# An antibody Fv against a RelE/StbE family toxin

The target is an mRNA interferase toxin of the RelE/StbE family, from a type II toxin-antitoxin system of Candidatus Collierbacteria. The binding site takes in its N-terminal segment, a helical surface and the loop that follows.

Target sequence: MEIEYPKRFLKAVRNLPLSEQLLLSQKIEIFKNNPQDPKLKTHQLTGKLKHIHSFSLTHSKRVLFVINDSKYIFIAVGSHDQVYR

Starting heavy and light variable domains: VH: EVQLQESGPSLVKPSQTLSLTCSVTGDSVSSNLRSWIRKFPGNKLEYMGYINKAGSTSYHPSLKSRISITRDTSKNQYYLQLNSVTTEDTATYYCASYLGTVWGAGTTVTVSS VL: DIVLTQSPATLSVTPGDSVSLSCRASQSVLKLLHWYQQKSHESPRLLIKYASQRLSGIPSRFSGSGSGTDFTLSINSVETEDFGMYFCQQSFGDPDTFGGGTKLEIK

Structure prediction before any mutation:
């Protein structure tokens, strides 16, 4: 399945430290290989956000994505406060 | 030691289906993302598509209507099928593991009447 | 498609020279840019992944740098076995794409 990167996501990525941009690059490659790889700690959110999935970037930052029309759409990256606004 | 080897016809007629096999040794075919890449005359490389560990596929948009990548874990092989070939599909075809860490030797396929 | 433009198309050098090969992407690929060497009659060989991470067994004279859109492969003190084709590949956007290559040849 294809991965899409909306402008909002790309803007958030540019605001990450370069070390975290490298980590994100590595996580994207793991994700392409298997979105359910244990290293990602992928999980589905709960309640009204149950259509949203997340995987870990750092101990404190996550990537949020949705699945639509056989595509992964990466919608946000950041800390809990940054991604749930 | 992981090894990949392509096999299949070296000559295919226009409008026919090109079918290639990649045999994997030293690793399970399903333990890594497996891809097909081709090199055209003139040294242009094209990433045709892949099948990942979960069995999900991704294809080059220009090929999506006529390409299929599948695998058989019992034979430890994965396959390329390219329908309705033209002379523009003449190339050297490679199978490769994820991130191109292992490549097959390549097989040259000519599409000609 | 994300277009990768490699320059120069051909680079003629004497062994011992140091060189830099350029790869420019039409949009950001983060650090998902990889470098391959392909010698005549051989399959491509991955040298550098994630812009700067040299694979095991690749000589230290090879190094990569860059992020986003501008990437460089550097070869410090070229050796005779280094002559051949060099390709960059991005794996950020779908489909993955390759650059057109740089031929490194003896002067």
């Amino acid at each position: 399945m294809e991965i899409e990167y909306p402008k909002r996501f790309l803007k958030a990525v540019r605001n990450l430290p370069l070390s975290e941009q490298l980590l994100l690059s590595q996580k994207i490659e793991i994700f392409k290989n298997n979105p359910q790889d244990p290293k990602l700690k992928t999980h589905q959110l709960t309640g009204k956000l149950k259509h949203i999935h997340s995987f870990s970037l750092t101990h404190s930052k996550r990537v949020l994505f949705v699945i639509n029309d056989s595509k992964y759409i990466f919608i946000a990256v950041g800390s809990h406060d940054q991604v749930y606004r | 030691e992981v090894q990949l080897q392509e096999s299949g016809p070296s000559l295919v007629k226009p409008s026919q289906t090109l079918s290639l096999t990649c045999s994997v040794t030293g690793d399970s075919v399903s333990s890594n993302l497996r891809s097909w890449i081709r090199k055209f005359p003139g040294n242009k490389l094209e990433y045709m598509g892949y099948i990942n560990k979960a069995g999900s596929t991704s294809y080059h948009p220009s090929l999506k209507s006529r390409i299929s990548i599948t695998r058989d874990t019992s034979k430890n092989q994965y396959y390329l099928q390219l329908n309705s070939v033209t002379t523009e599909d003449t190339a050297t075809y490679y199978c490769a593991s994820y991130l191109g860490t292992v490549w097959g030797a390549g097989t040259t396929v000519t599409v000609s009447s | 498609d994300i277009v990768l433009t490699q320059s120069p198309a051909t680079l003629s050098v004497t062994p011992g020279d140091s060189v830099s090969l350029s790869c420019r992407a039409s949009q950001s690929v983060l650090k998902l840019l990889h470098w391959y060497q392909q010698k005549s009659h051989e399959s491509p060989r991955l040298l550098i992944k994630y812009a700067s991470q040299r694979l095991s067994g690749i000589p230290s004279r090879f190094s990569g740098s860059g992020s986003g859109t501008d990437f460089t492969l550097s070869i410090n003190s070229v050796e005779t076995e280094d002559f051949g084709m060099y390709f960059c590949q991005q794996s950020f956007g779908d489909p993955d794409t390759f650059g057109g290559g740089t031929k490194l040849e003896i002067k």

Residues are numbered sequentially along each chain shown, without an antibody numbering scheme. All structures and binding outcomes here are computed, and none comes from an experiment. Each step mutates the template, meaning the best design so far, and is compared with it.

## The contacts around target K32 and N33

Step 1 changes K to Q at position 53 of the heavy chain, in CDR-H2. The lysine rests against target N33, and their backbones share a hydrogen bond. Predicted affinity after this mutation stands far below that of the template.

The glutamine keeps the backbone bond, adds a hydrogen bond to target N33 and reaches N34. Elsewhere, heavy S56 loses target M1 and light L30 loses target L24. These losses, or the missing positive charge, may outweigh the local gains. The lysine stays.

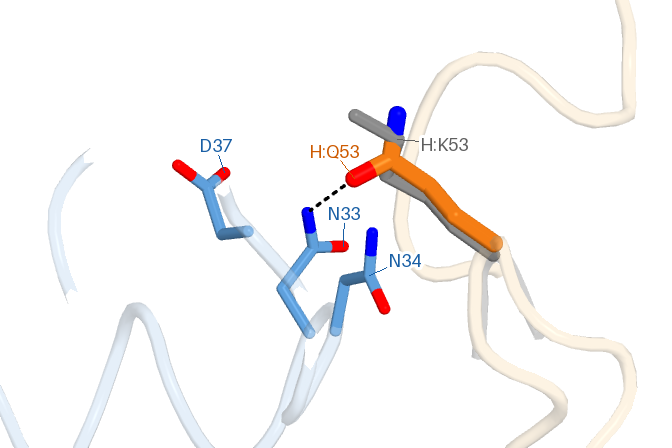
Heavy K to Q at position 53, with the old side chain in gray, the new one in orange and target N33, N34 and D37 in blue. Here and below, any dashes link polar atoms that lie close in one sampled model; a bond that most other predictions lack is treated as absent in the text.

Step 2 changes S to E at position 91 and F to L at position 92 of the light chain, in CDR-L3. The serine hydrogen-bonds to target E29 and, through its backbone, to K32. The phenylalanine lies against target Y5, L10 and I28, with a backbone hydrogen bond to Y5. The variant's engagement with the target is predicted to fade sharply.

No reliable bound arrangement emerges, and both mutations are dropped. Glutamate could repel target E29, and leucine could fill the hydrophobic patch less well, but their effects cannot be separated.

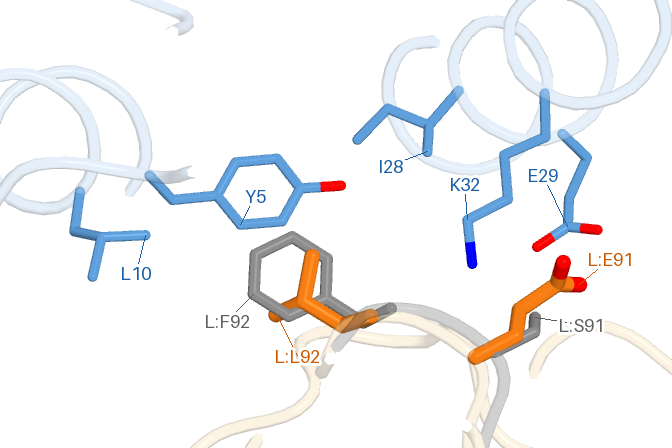
Light S to E at position 91 and F to L at position 92, overlaid on the template's pose beside target Y5, L10, I28, E29 and K32.

Step 3 changes L to A at heavy position 33, in CDR-H1, and D to E at light position 96, in CDR-L3. The leucine touches target N33 and bonds to it through its backbone, while the aspartate forms a salt bridge with target K32. Our model estimates that the pair leaves binding about the same.

The backbone bond and salt bridge survive, which may explain the tolerance, although the leucine's packing and the bond from heavy S56 to target M1 disappear. The template is retained.

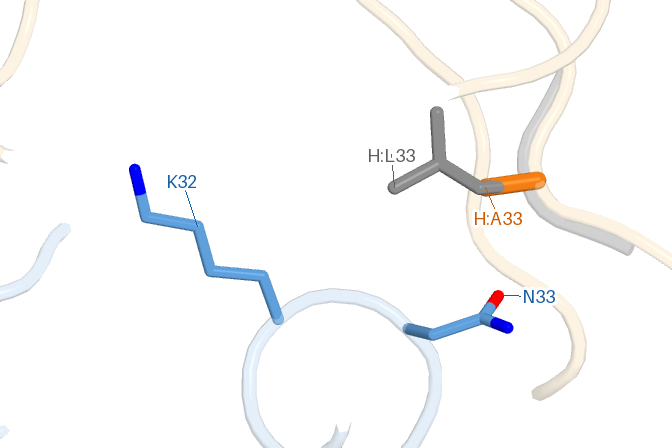
Heavy L to A at position 33, beside target K32 and N33.

Step 4 changes N to Y at heavy position 52, in CDR-H2. The asparagine hydrogen-bonds to the backbone of target K32 and sits against N33. The computed verdict is greatly reduced binding.

The variant cannot be placed on the target with confidence and is discarded. A short amide suits a close approach to the target backbone, and a tyrosine ring is probably too bulky to reproduce that bond.

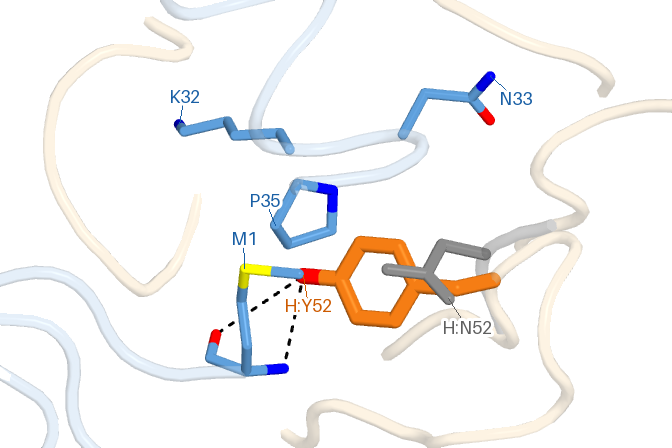
Heavy N to Y at position 52, with target M1, K32, N33 and P35.

Step 5 changes N to G at position 52 and L to F at position 99 of the heavy chain. The asparagine holds the target K32 backbone as before, while the leucine, in CDR-H3, only grazes target E29. Predicted affinity stands far below that of the template, which is kept.

Again there is no dependable complex to inspect. Glycine has no side chain to donate a hydrogen bond, so loss of the amide could explain both this result and the previous one, though the phenylalanine may contribute.

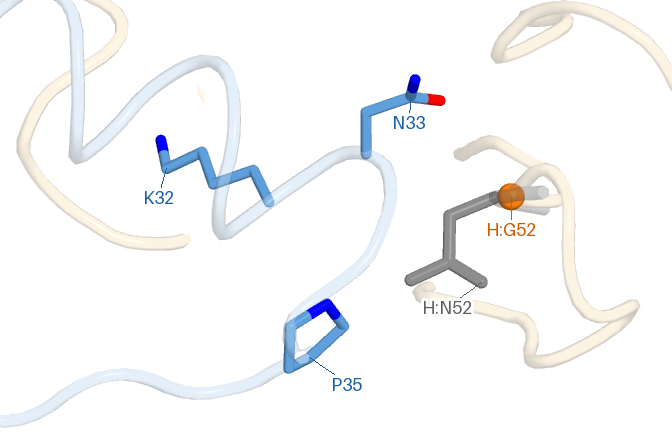
Heavy N to G at position 52, with target K32, N33 and P35.

## The helical face and the patch at target Y5

Step 6 changes Y to K at heavy position 98, in CDR-H3, and L to F at light position 32, in CDR-L1. The tyrosine leans on target E29, and the leucine spans target S25, I28 and E29 on one face of a helix. The variant's engagement is expected to fade markedly.

The prediction settles on no clear binding mode, and neither mutation is kept. Phenylalanine may crowd the helix, but the lysine could also be responsible.

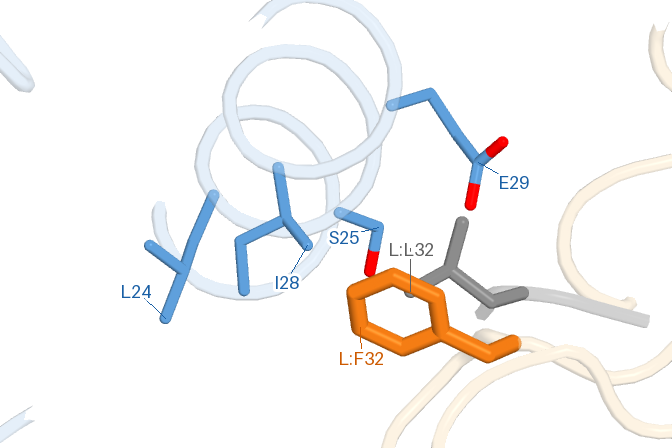
Light L to F at position 32, facing target L24, S25, I28 and E29.

Step 7 changes S to R at heavy position 56, in CDR-H2, and L to I at light position 32. The serine hydrogen-bonds to the backbone of target M1, and the leucine covers the same helical face. Our model estimates that these mutations greatly diminish binding.

With no trustworthy structure, the cause is uncertain. Arginine may be too long to replace the serine's bond, and isoleucine, which branches closer to the backbone than leucine, may fit the helix differently. The template stands.

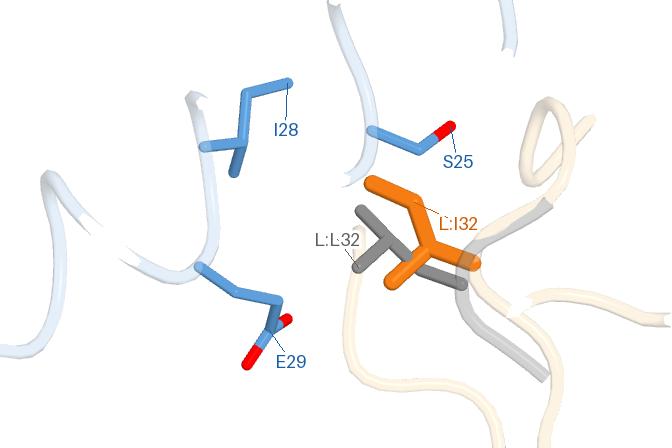
Light L to I at position 32, facing target S25, I28 and E29.

Step 8 changes F to Y at light position 92, where the ring meets target Y5, L10 and I28. The predicted verdict is much weaker binding.

The added hydroxyl is enough to leave the complex without a convincing arrangement. A plausible reason is that this largely nonpolar patch has no room for the group, or no partner to repay its removal from water. Phenylalanine stays.

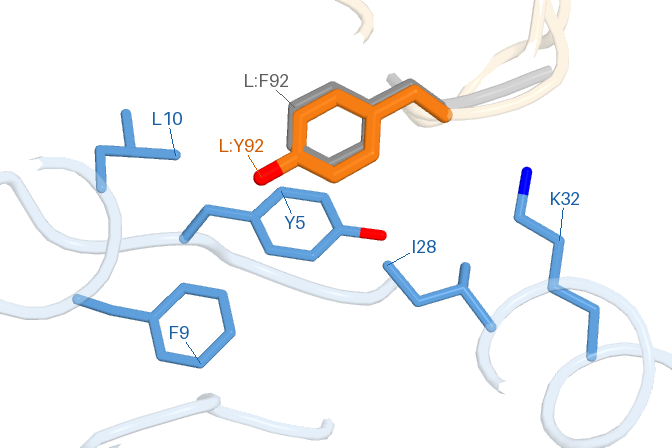
Light F to Y at position 92, overlaid on the template's pose among target Y5, F9, L10, I28 and K32.

## The target's N-terminus and heavy CDR-H2

Step 9 changes S to V at heavy position 58, in CDR-H2, and D to Q at light position 94, in CDR-L3. The serine scarcely reaches target M1. The aspartate lies against target E2, hydrogen-bonds to the I3 backbone and forms a salt bridge with K32. Predicted affinity after these mutations stands above that of the template, and both are carried forward.

Valine packs against target M1 and E2, and heavy Y50 gains contact with target K32. Glutamine gives up the salt bridge but keeps target E2 and I3. The benefit may come from added packing, from removing a negative charge beside target E2, or from both.

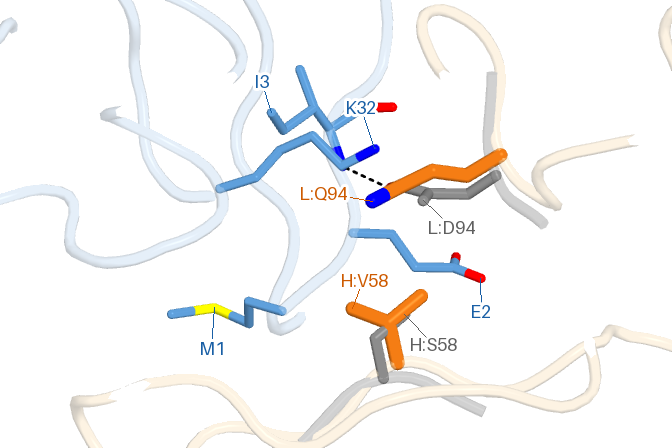
Heavy S to V at position 58 and light D to Q at position 94, with target M1, E2, I3 and K32.

Step 10 changes N to D at heavy position 52 and K to G at light position 31, in CDR-L1. The asparagine bonds to the target K32 backbone, while the lysine touches target L22 and bonds through its own backbone to target S25. The variant's modelled engagement fades steeply.

The Fv adopts a different pose, in which the aspartate has no consistent partner and the glycine just brushes target R8. Aspartate resembles asparagine in shape but cannot donate its hydrogen bond, which again suggests a need for the amide. Glycine may also loosen CDR-L1. Both mutations are set aside.

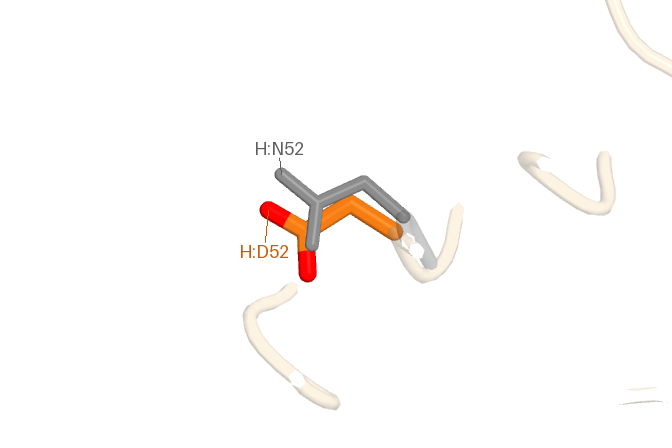
Heavy N to D at position 52, with the template overlaid on the variant's pose and no target residue near enough to draw.

## The side chains around target E29

Step 11 changes Y to V at heavy position 98. In the current template, the tyrosine both packs against target E29 and hydrogen-bonds to it. Our model estimates that the mutation boosts binding, and valine enters the template.

Valine makes only glancing contact with target E29, so the contacts do not explain the gain. A smaller side chain may let the neighbouring loops settle more comfortably.

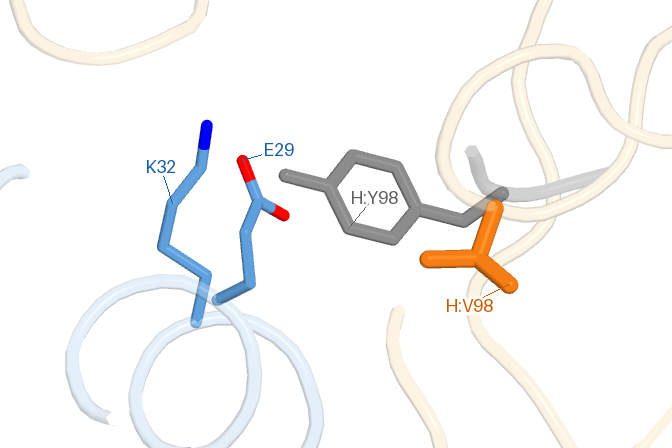
Heavy Y to V at position 98, near target E29 and K32.

Step 12 changes V to L at heavy position 98 and L to V at light position 32. The heavy valine hardly meets target E29, whereas the light leucine covers target S25, I28 and E29. The computed verdict is strongly reduced binding, so the template holds.

Heavy L98 reaches target E29 and light Q94 reaches target K32, but light V32 retains only target S25. Heavy Y50 loses target K32, light L30 loses target L24, and light K31 loses its backbone bond to target S25. Light V32 may be too short, although heavy L98 could share the blame.

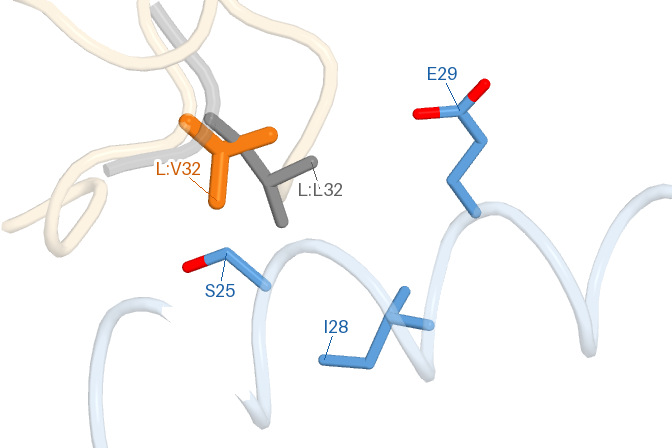
Light L to V at position 32, facing target S25, I28 and E29.

Step 13 changes L to I at light position 32, this time alone. The leucine again starts against target S25, I28 and E29. Predicted affinity stands far below that of the template.

Isoleucine keeps target S25 and I28 but loses E29. Heavy Y50 again parts from target K32, and light K31 loses its bond to target S25. Since leucine and isoleucine are isomers, shape appears to matter here, and branching near the backbone could hamper valine as well. Leucine remains.

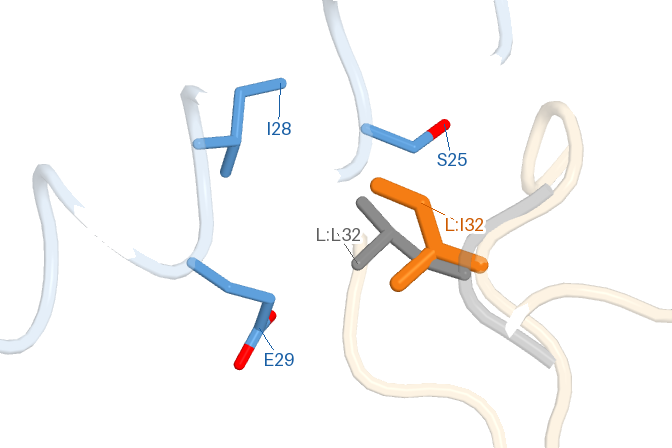
Light L to I at position 32, beside target S25, I28 and E29.

## The heavy and light flanks

Step 14 changes L to I at position 33 and K to I at position 53 of the heavy chain. In this template the leucine touches target K32 and N33, the lysine touches N33, and both bond to N33 through their backbones. The variant's engagement is predicted to fade substantially, and it is not adopted.

The packing persists, but heavy position 53 loses part of its hydrogen bonding to target N33, and heavy N52 loses its bond to that residue's backbone. The isoleucines may distort this network. Loss of the lysine is shared with step 1, though its effect is not isolated here.

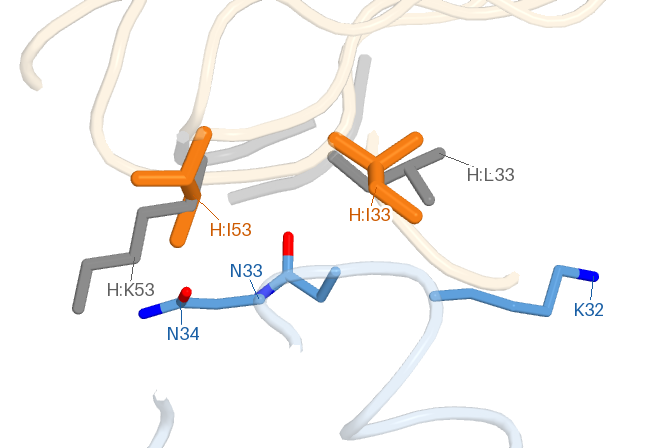
Heavy L to I at position 33 and K to I at position 53, with target K32, N33 and N34.

Step 15 changes K to Y at position 31 and G to F at position 93 of the light chain. The lysine contacts target L22 and S25, while the glycine, in CDR-L3, has no lasting contact with the target. Our model estimates that the pair boosts binding, and both mutations are kept.

Tyrosine covers target Q21 and L22 and preserves the backbone bond to S25. Phenylalanine joins light F92 against target Y5 and L10. Light L32 loses target I28 and light Y50 loses target L22, but the new aromatic packing probably more than compensates. Neither ring can be credited alone.

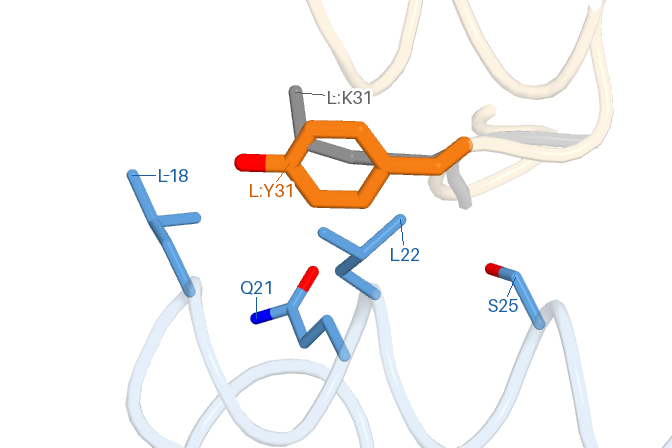
Light K to Y at position 31, with target L18, Q21, L22 and S25.

## The interface as a whole

The best design is that of step 15, which is predicted to bind far better than the start and has a confidently modelled interface. Its new residues are heavy V58 and V98 and light Y31, F93 and Q94.

Final sequences: VH: EVQLQESGPSLVKPSQTLSLTCSVTGDSVSSNLRSWIRKFPGNKLEYMGYINKAGSTVYHPSLKSRISITRDTSKNQYYLQLNSVTTEDTATYYCASVLGTVWGAGTTVTVSS VL: DIVLTQSPATLSVTPGDSVSLSCRASQSVLYLLHWYQQKSHESPRLLIKYASQRLSGIPSRFSGSGSGTDFTLSINSVETEDFGMYFCQQSFFQPDTFGGGTKLEIK

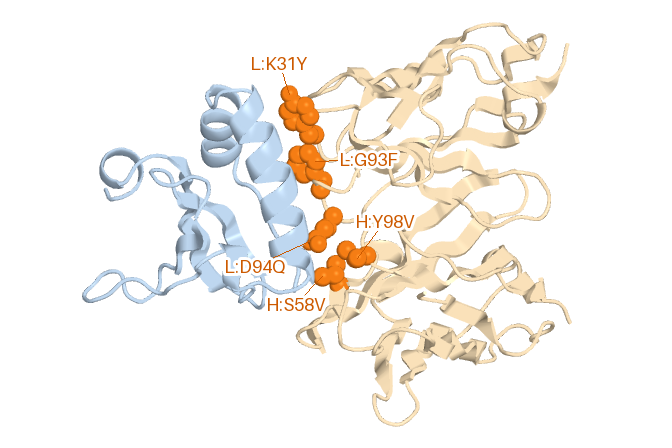
The final complex, with the target in pale blue, the binder in pale orange and side chains that differ from the start as orange spheres.

Around target K32 and N33, the predictions favor a precise polar network: an amide at heavy 52, lysine at heavy 53, a backbone bond from heavy 33 and an acid at light 96. Light S91, a small polar residue, links target E29 and K32.

On the helical surface, they favor leucine at light 32, phenylalanine at light 92, and aromatic rings at light 31 and 93 taken together. Compact valine is preferred to tyrosine at heavy 98. At the target's N-terminus, they favor valine at heavy 58 paired with neutral glutamine at light 94.

The predictions argue against replacing heavy N52 or K53, adding a hydroxyl to light F92, or altering the branching of light L32. They favor preserving the shapes of these central residues while adding packing at the edges of the site.